Edits to a minibinder against UPF0305 protein MmarC5_1148

The target is UPF0305 protein MmarC5_1148 from Methanococcus maripaludis.

Target sequence: MIVMNSKELFKNLKEKARDYPVSDLIKVKYYFDREMKIVLKKYRENFVYSYFGLFYETLMEIKNKSESEIPTFDLDEVEIQKLNERIDFVSLELKTEKGREEIITLEKIVYPYLVFISKKPLHHLSLRFPGGNTIIEKKGIYFCPIRDAQENDLGICEFCCCKDYTDLY

Starting binder sequence: MKFNAKDFTDEEAKEFLLKAVEVIEVIEEKLDAARAAGDEEGAKYYKDMDDAVEAVVDAFFINVIMPRFFR

Co-folded model of the target and the binder:
């Protein structure tokens, strides 16, 4: 096992978050606004709000949190690399879209933080998934309606802290 | 009935959704007409059809659209 500690990862992510330009956040907002037309009408407003909200709120959290607030624990660098490779896979197929490189850079800040540091869901709690369900929190444990429904190797659910809805019962 | 995101290009995925919306709209028009006519059996038939198509579209969205465009 290749070991990196949580504080080392956080310090790296905080530096990247500090260096992430506001102009790139604007490009990310453009991307979501442009892609909203492929989202079914009944989901569009909530989808854009929830996706951009997750990135913005998490980026602000990283910027505002001090290293002393991060518990110290060991991380497996192989797992961090697996997440970053998953993030990169889509960029190989979509590099020509304006705002896409900025999103990939932002994902490489936000998702490692959520997965390895804060251990929070990879989707905003306000997101209504197709079918109308949301992530449910009970005593710090998160339950996701799509946890076991995504059957593909492009998705990020493999890395998400959420448990399946069936675990609620 | 599962979708594989790798079986679709971005353009094919977007076209799938565009066509699915058109199908849903036709079904919902027929549902509305049955309800307006007081045709309870027809309304149930088209409601069941609408639900079935929407379930397929929801599965496509979760398995293809989200990982390709949103995560």
């Amino acid at each position: 096992m290749i070991v990196m500690n949580s504080k080392e990862l956080f310090k790296n992510l905080k530096e990247k978050a500090r260096d992430y330009p506001v102009s790139d956040l604007i490009k990310v907002k453009y991307y979501f606004d442009r892609e909203m037309k492929i989202v079914l009408k009944k989901y569009r407003e909530n989808f854009v709000y929830s996706y951009f909200g997750l990135f913005y709120e998490t980026l602000m959290e990283i910027k505002n949190k001090s290293e002393s607030e991060i518990p110290t624990f060991d991380l497996d660098e192989v797992e961090i690399q697996k997440l970053n490779e998953r993030i990169d896979f889509v960029s190989l197929e979509l590099k020509t879209e304006k705002g896409r490189e900025e999103i990939i850079t932002l994902e490489k800040i936000v998702y490692p933080y959520l997965v390895f540091i804060s251990k929070k869901p990879l989707h905003h709690l306000s997101l209504r998934f197709p079918g109308g369900n949301t992530i449910i929190e009970k005593k710090g444990i998160y339950f996701c309606p799509i946890r076991d429904a995504q059957e593909n190797d492009l998705g990020i659910c493999e890395f998400c802290c959420c448990k399946d809805y069936t675990d609620l019962y | 009935m599962k979708f594989n995101a790798k079986d679709f290009t971005d353009e094919e995925a977007k076209e799938f959704l565009l066509k699915a919306v058109e199908v849903i709209e036709v079904i919902e028009e027929k549902l509305d007409a049955a309800r307006a006519a007081g045709d309870e059996e027809g309304a149930k038939y088209y409601k069941d059809m609408d639900d079935a198509v929407e379930a397929v579209v929801d599965a496509f969205f979760i398995n293809v659209i989200m990982p390709r465009f949103f995560r």

All structures and effects on binding described here are computer predictions, not laboratory measurements.

The first candidate, Met66Ile in the binder's second helix, scores level with the start. Methionine lies against target His123, Phe129 and Ile146, while the shorter, branched isoleucine keeps Phe129 and trades the others for Phe47. One hydrophobic arrangement seems as good as the other, and the start remains the running best.

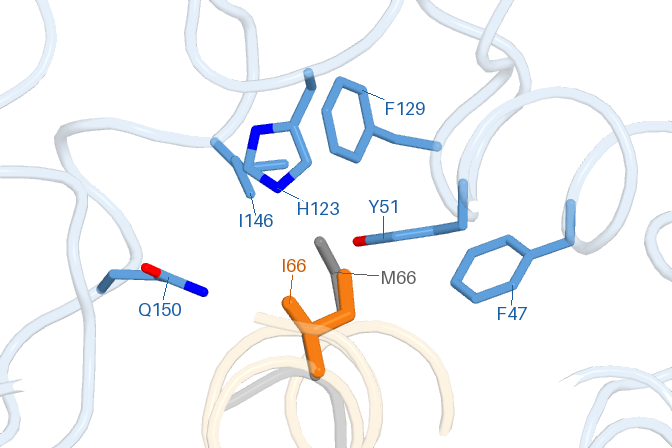
Met66Ile near target Phe47, His123, Phe129 and Ile146, with the old side chain gray, the new one orange and target residues blue. The close-ups each come from a single predicted structure, whose polar contacts are dashed; the discussion ignores those that don't recur across predictions.

Phe70Tyr, at the end of that helix, makes no appreciable difference and is not kept. Either ring sits among target Phe32, Ile38, Val39 and Tyr51. Tyrosine adds a hydrogen bond to the backbone of target Glu35, but binder Asn63 and Phe69 lose backbone hydrogen bonds, which may cancel the gain.

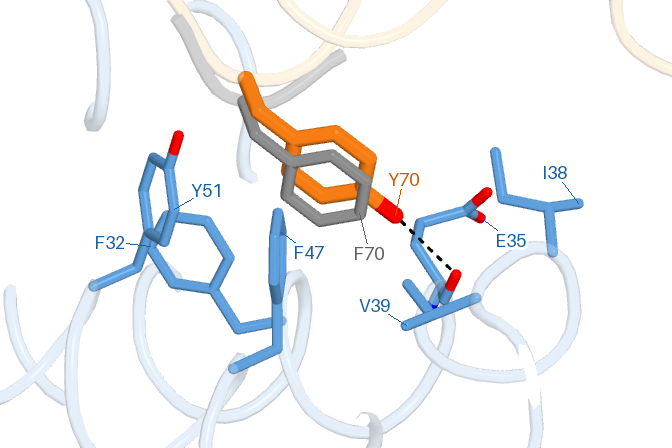
Phe70Tyr among target Phe32, Glu35, Ile38, Val39 and Tyr51.

Asp10Arg, in the first helix, also ties with the start. Arginine preserves the contact with target Leu94 and forms salt bridges to Glu35 and Glu97. Such pairs often gain little over their interactions with water, which could explain the tie. Asp10 stays.

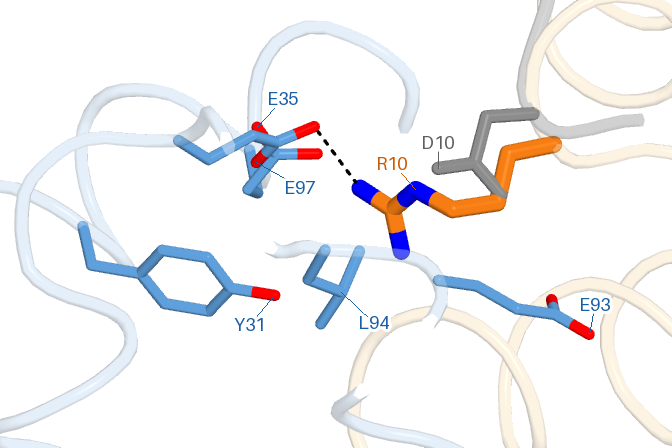
Asp10Arg beside target Glu35, Leu94 and Glu97.

Combining Ile62Ser and Asn63Tyr in the second helix leaves predicted binding about unchanged. The small serine only grazes target Pro130, Ile146 and Gln150, where isoleucine nestles. Tyrosine rests on target Ala149 without asparagine's hydrogen bonds to that loop. The contacts do not explain why these losses cost so little, and neither edit is adopted.

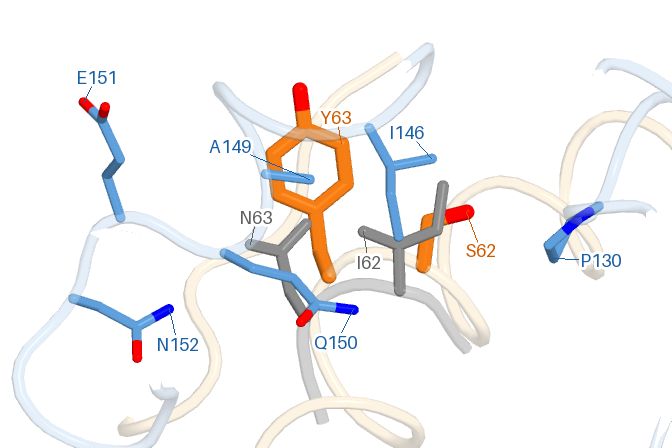
Ile62Ser and Asn63Tyr with target Pro130, Ile146, Ala149 and Gln150.

Asp58Asn with Met66Lys, both in the second helix, scores on a par with the start, which stays in place. Asparagine still touches target Pro130 but drops the hydrogen bond to the Gly131 backbone. Lysine retains target His123 and Ile146 while losing Phe129, so its hydrocarbon stem may partly stand in for methionine.

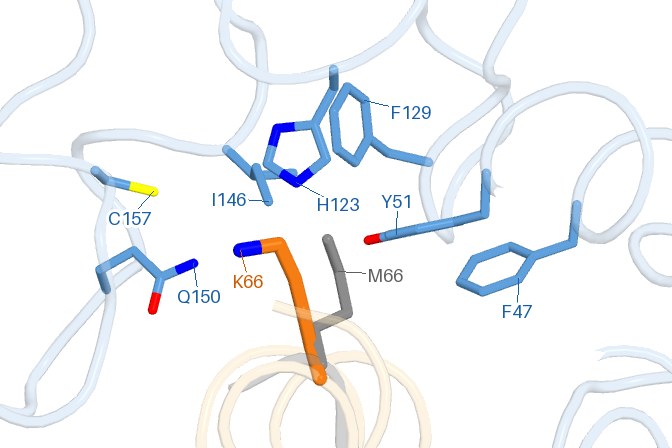
Met66Lys near target His123, Phe129 and Ile146.

Ile24Val in the first helix, together with Asn63Gln, scores above the start. Isoleucine has no consistent target contact, whereas valine meets Leu40, a hydrophobic residue on a target loop. Glutamine gives up asparagine's hydrogen bonds and leans on target Ala149. Binder Leu18 now reaches target Lys37 and Ile38, and binder Glu25 pairs with target Lys41, suggesting that the first helix settles closer. Neither edit is tested alone, and both enter the new running best.

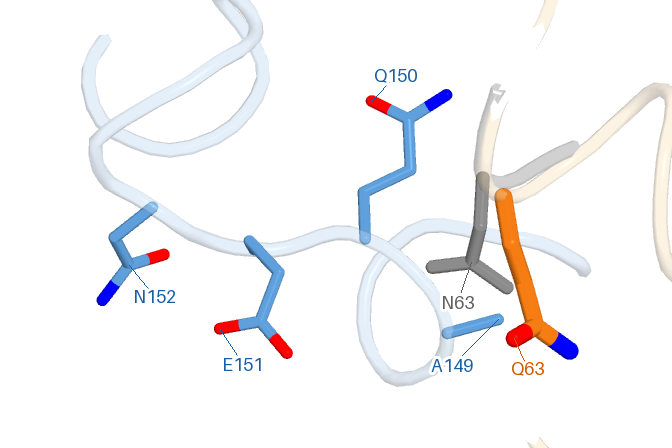
Asn63Gln alongside target Ala149, Gln150, Glu151 and Asn152.

With Lys14Arg in the first helix, the candidate is expected to be a much stronger binder than the running best, and replaces it. Lysine already bridges to target Glu35 and Glu97 at this stage, and arginine holds both while losing a contact with Ile38. Its broad guanidinium group may engage the carboxylates with better geometry, though the contacts alone do not account for so large a gain.

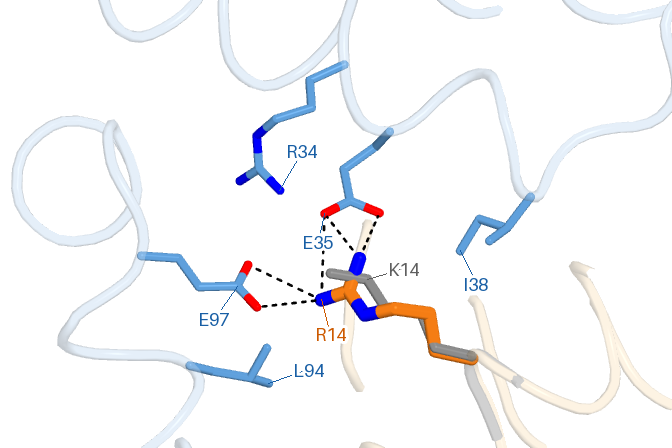
Lys14Arg with target Glu35, Ile38 and Glu97.

Val24Phe and Val57Leu, one on each helix, together score far below the running best. Both valines touch target Leu40, as do their larger replacements, but binder Glu54 loses Leu40 and binder Leu18 loses target Lys37. Extra bulk around Leu40 plausibly disturbs the fit, although either edit could be responsible. The valines stay.

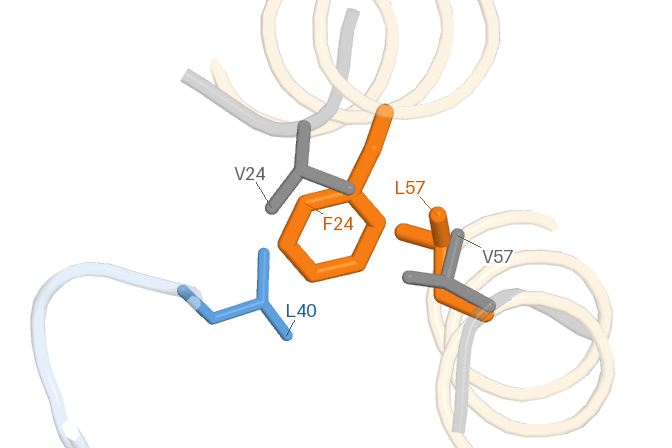
Val24Phe and Val57Leu around target Leu40.

Arg71Asp, at the binder's C-terminus, is expected to give a much weaker binder and is dropped. Arginine forms a salt bridge with target Glu107, hydrogen bonds to the Arg86 and Ile87 backbones, and lies along Ile87, Tyr111 and Ile156. Of these, the short aspartate keeps only Ile156, and it puts a negative charge beside Glu107. Lost reach and repulsion probably both contribute.

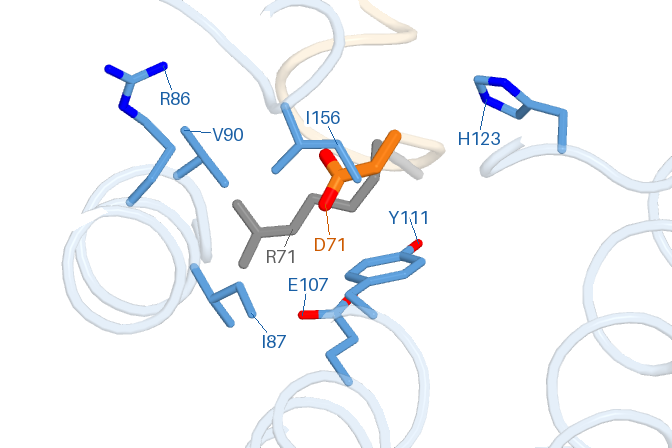
Arg71Asp among target Arg86, Ile87, Glu107, Tyr111 and Ile156.

The candidate carrying Arg14Leu and Arg71Phe scores far below the running best. Leucine forfeits the salt bridges to target Glu35 and Glu97 and scarcely reaches Ile38. Phenylalanine preserves arginine's packing, but cannot pair with target Glu107 or hydrogen bond to the Arg86 and Ile87 backbones. Hydrophobic bulk seems a poor substitute for charge at one or both sites, and both arginines remain.

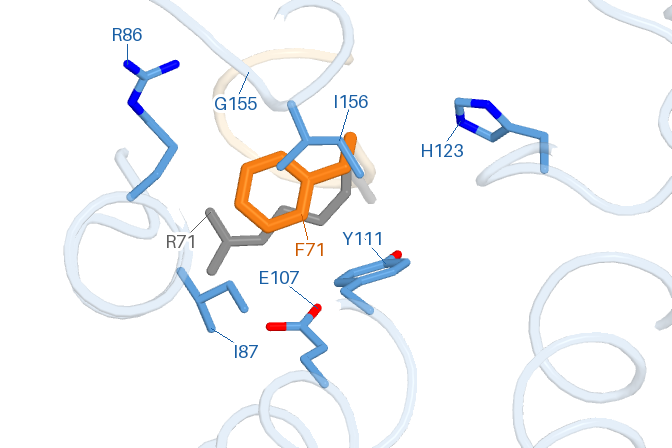
Arg71Phe near target Ile87, Glu107, Tyr111 and Ile156.

Leu17Met, in the first helix, scores above the running best and is carried forward. Both side chains rest against target Ile38, and binder Arg14 now touches that residue too, while binder Asp10 loses target Leu94. Flexible, unbranched methionine may let its neighbours fit around Ile38 more comfortably.

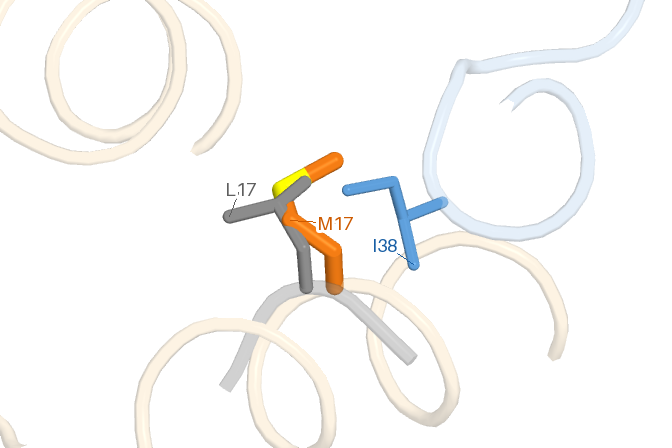
Leu17Met against target Ile38.

Phe69Asp plus Phe70Lys, at the end of the second helix, is predicted to weaken binding greatly and is discarded. Aspartate abandons the ring's contacts with target Ile38 and Leu94 and sits near the like-charged Glu35. Lysine leaves the patch around target Phe32, Met36, Val39 and Tyr51, making only a backbone hydrogen bond to Tyr111. Lost hydrophobic burial is a likely cause, perhaps compounded by repulsion.

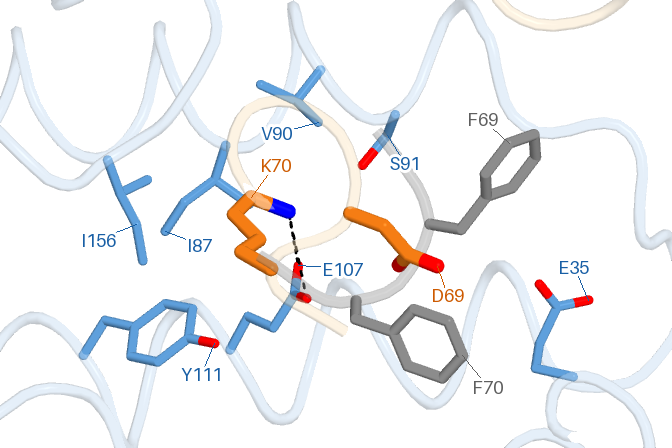
Phe69Asp and Phe70Lys with target Glu35, Glu107 and Tyr111.

Glu54Thr and Phe69Asn, both in the second helix, score even with the running best and are not retained. Threonine replaces the salt bridge to target Lys42 with a hydrogen bond, and binder Asp50 takes over the charge pairing. Asparagine keeps target Ile38 but loses Leu94 and Arg100, so a ring at binder position 69 appears dispensable.

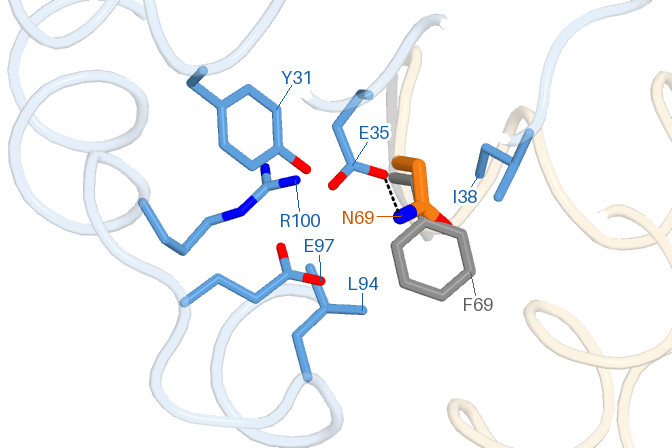
Phe69Asn beside target Ile38, Leu94 and Arg100.

Ala5Pro, in the binder's N-terminal loop, produces a tie. Alanine just brushes target Leu154, whereas the proline ring contacts both Glu151 and Leu154. This added packing apparently counts for little, and Ala5 stays.

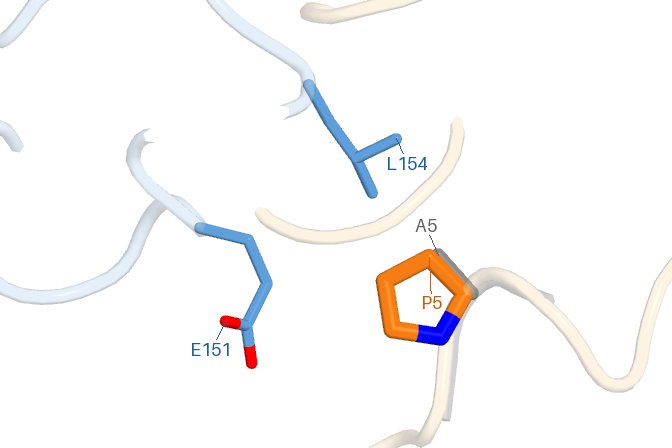
Ala5Pro next to target Glu151 and Leu154.

A candidate with Glu25Asp and Phe69Arg is expected to bind about as well as the running best, which stands. On the first helix, the shorter acid still pairs with target Lys41. Arginine keeps target Leu94, loses Ile38 and bridges to Glu35 and Glu97. Binder Arg14 loses its own bridge to Glu97, so the arginines may be competing for a partner.

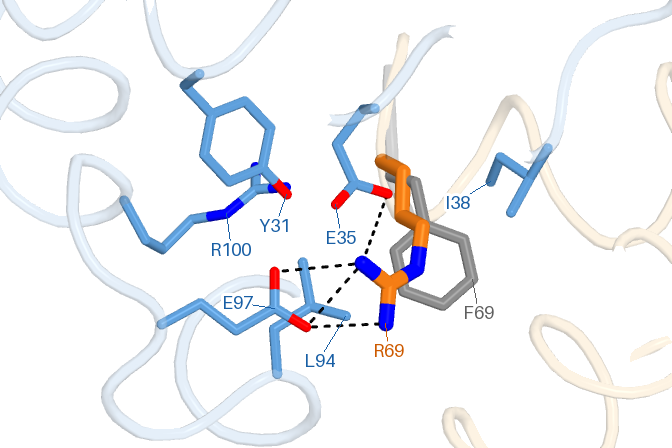
Phe69Arg near target Glu35, Leu94 and Glu97.

Asp50Glu with Asp51Glu, in the second helix, scores much like the running best and is left out. Neither position has a lasting target contact before or after, and the charges are conserved. Binder Asp58 picks up target Tyr43 without evident benefit.

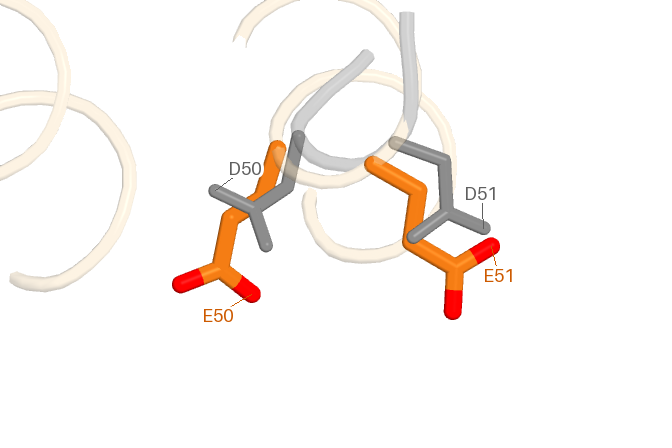
Asp50Glu and Asp51Glu, with no target residue close enough to draw.

Pairing Glu25Asp with Glu54Thr leaves predicted binding essentially where it is, and the running best is unchanged. Aspartate maintains the bridge to target Lys41. Threonine loses target Leu40 and exchanges the Lys42 salt bridge for a hydrogen bond, while binder Asp50 again pairs with that lysine, possibly compensating.

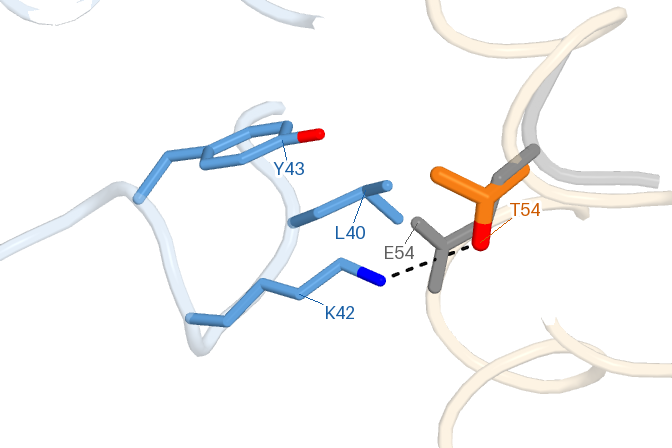
Glu54Thr by target Leu40, Lys42 and Tyr43.

The best design overall carries Lys14Arg, Leu17Met, Ile24Val and Asn63Gln. It scores far above the start, and its interface is modelled with confidence.

Final binder sequence: MKFNAKDFTDEEAREFMLKAVEVVEVIEEKLDAARAAGDEEGAKYYKDMDDAVEAVVDAFFIQVIMPRFFR

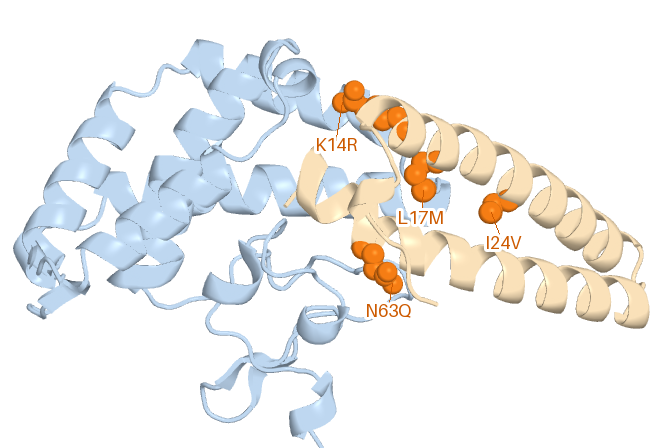
The final complex, with the target pale blue, the binder pale orange and side chains that differ from the start as orange spheres.

For this target, the predictions favor arginine at two binder positions: 14, facing target Glu35 and Glu97, and 71, reaching target Glu107 and the Arg86 and Ile87 backbones. They also favor hydrophobic cover for the target stretch from Phe32 to Leu40. That means methionine at binder position 17 against target Ile38, an aromatic ring at 70, and compact valines at 24 and 57 around target Leu40. Binder Phe61 and Ile65 also touch this stretch, but no edit tests them.

There is more freedom at binder positions 5, 10, 58, 62, 66 and 69, where substitutions appear in candidates that tie. Either acid at 25 serves target Lys41, and threonine is tolerated at 54, opposite target Lys42. What the predictions argue against is an acid at 71, hydrophobic replacements for both arginines, larger side chains at 24 and 57 together, and charged residues in place of both rings at 69 and 70.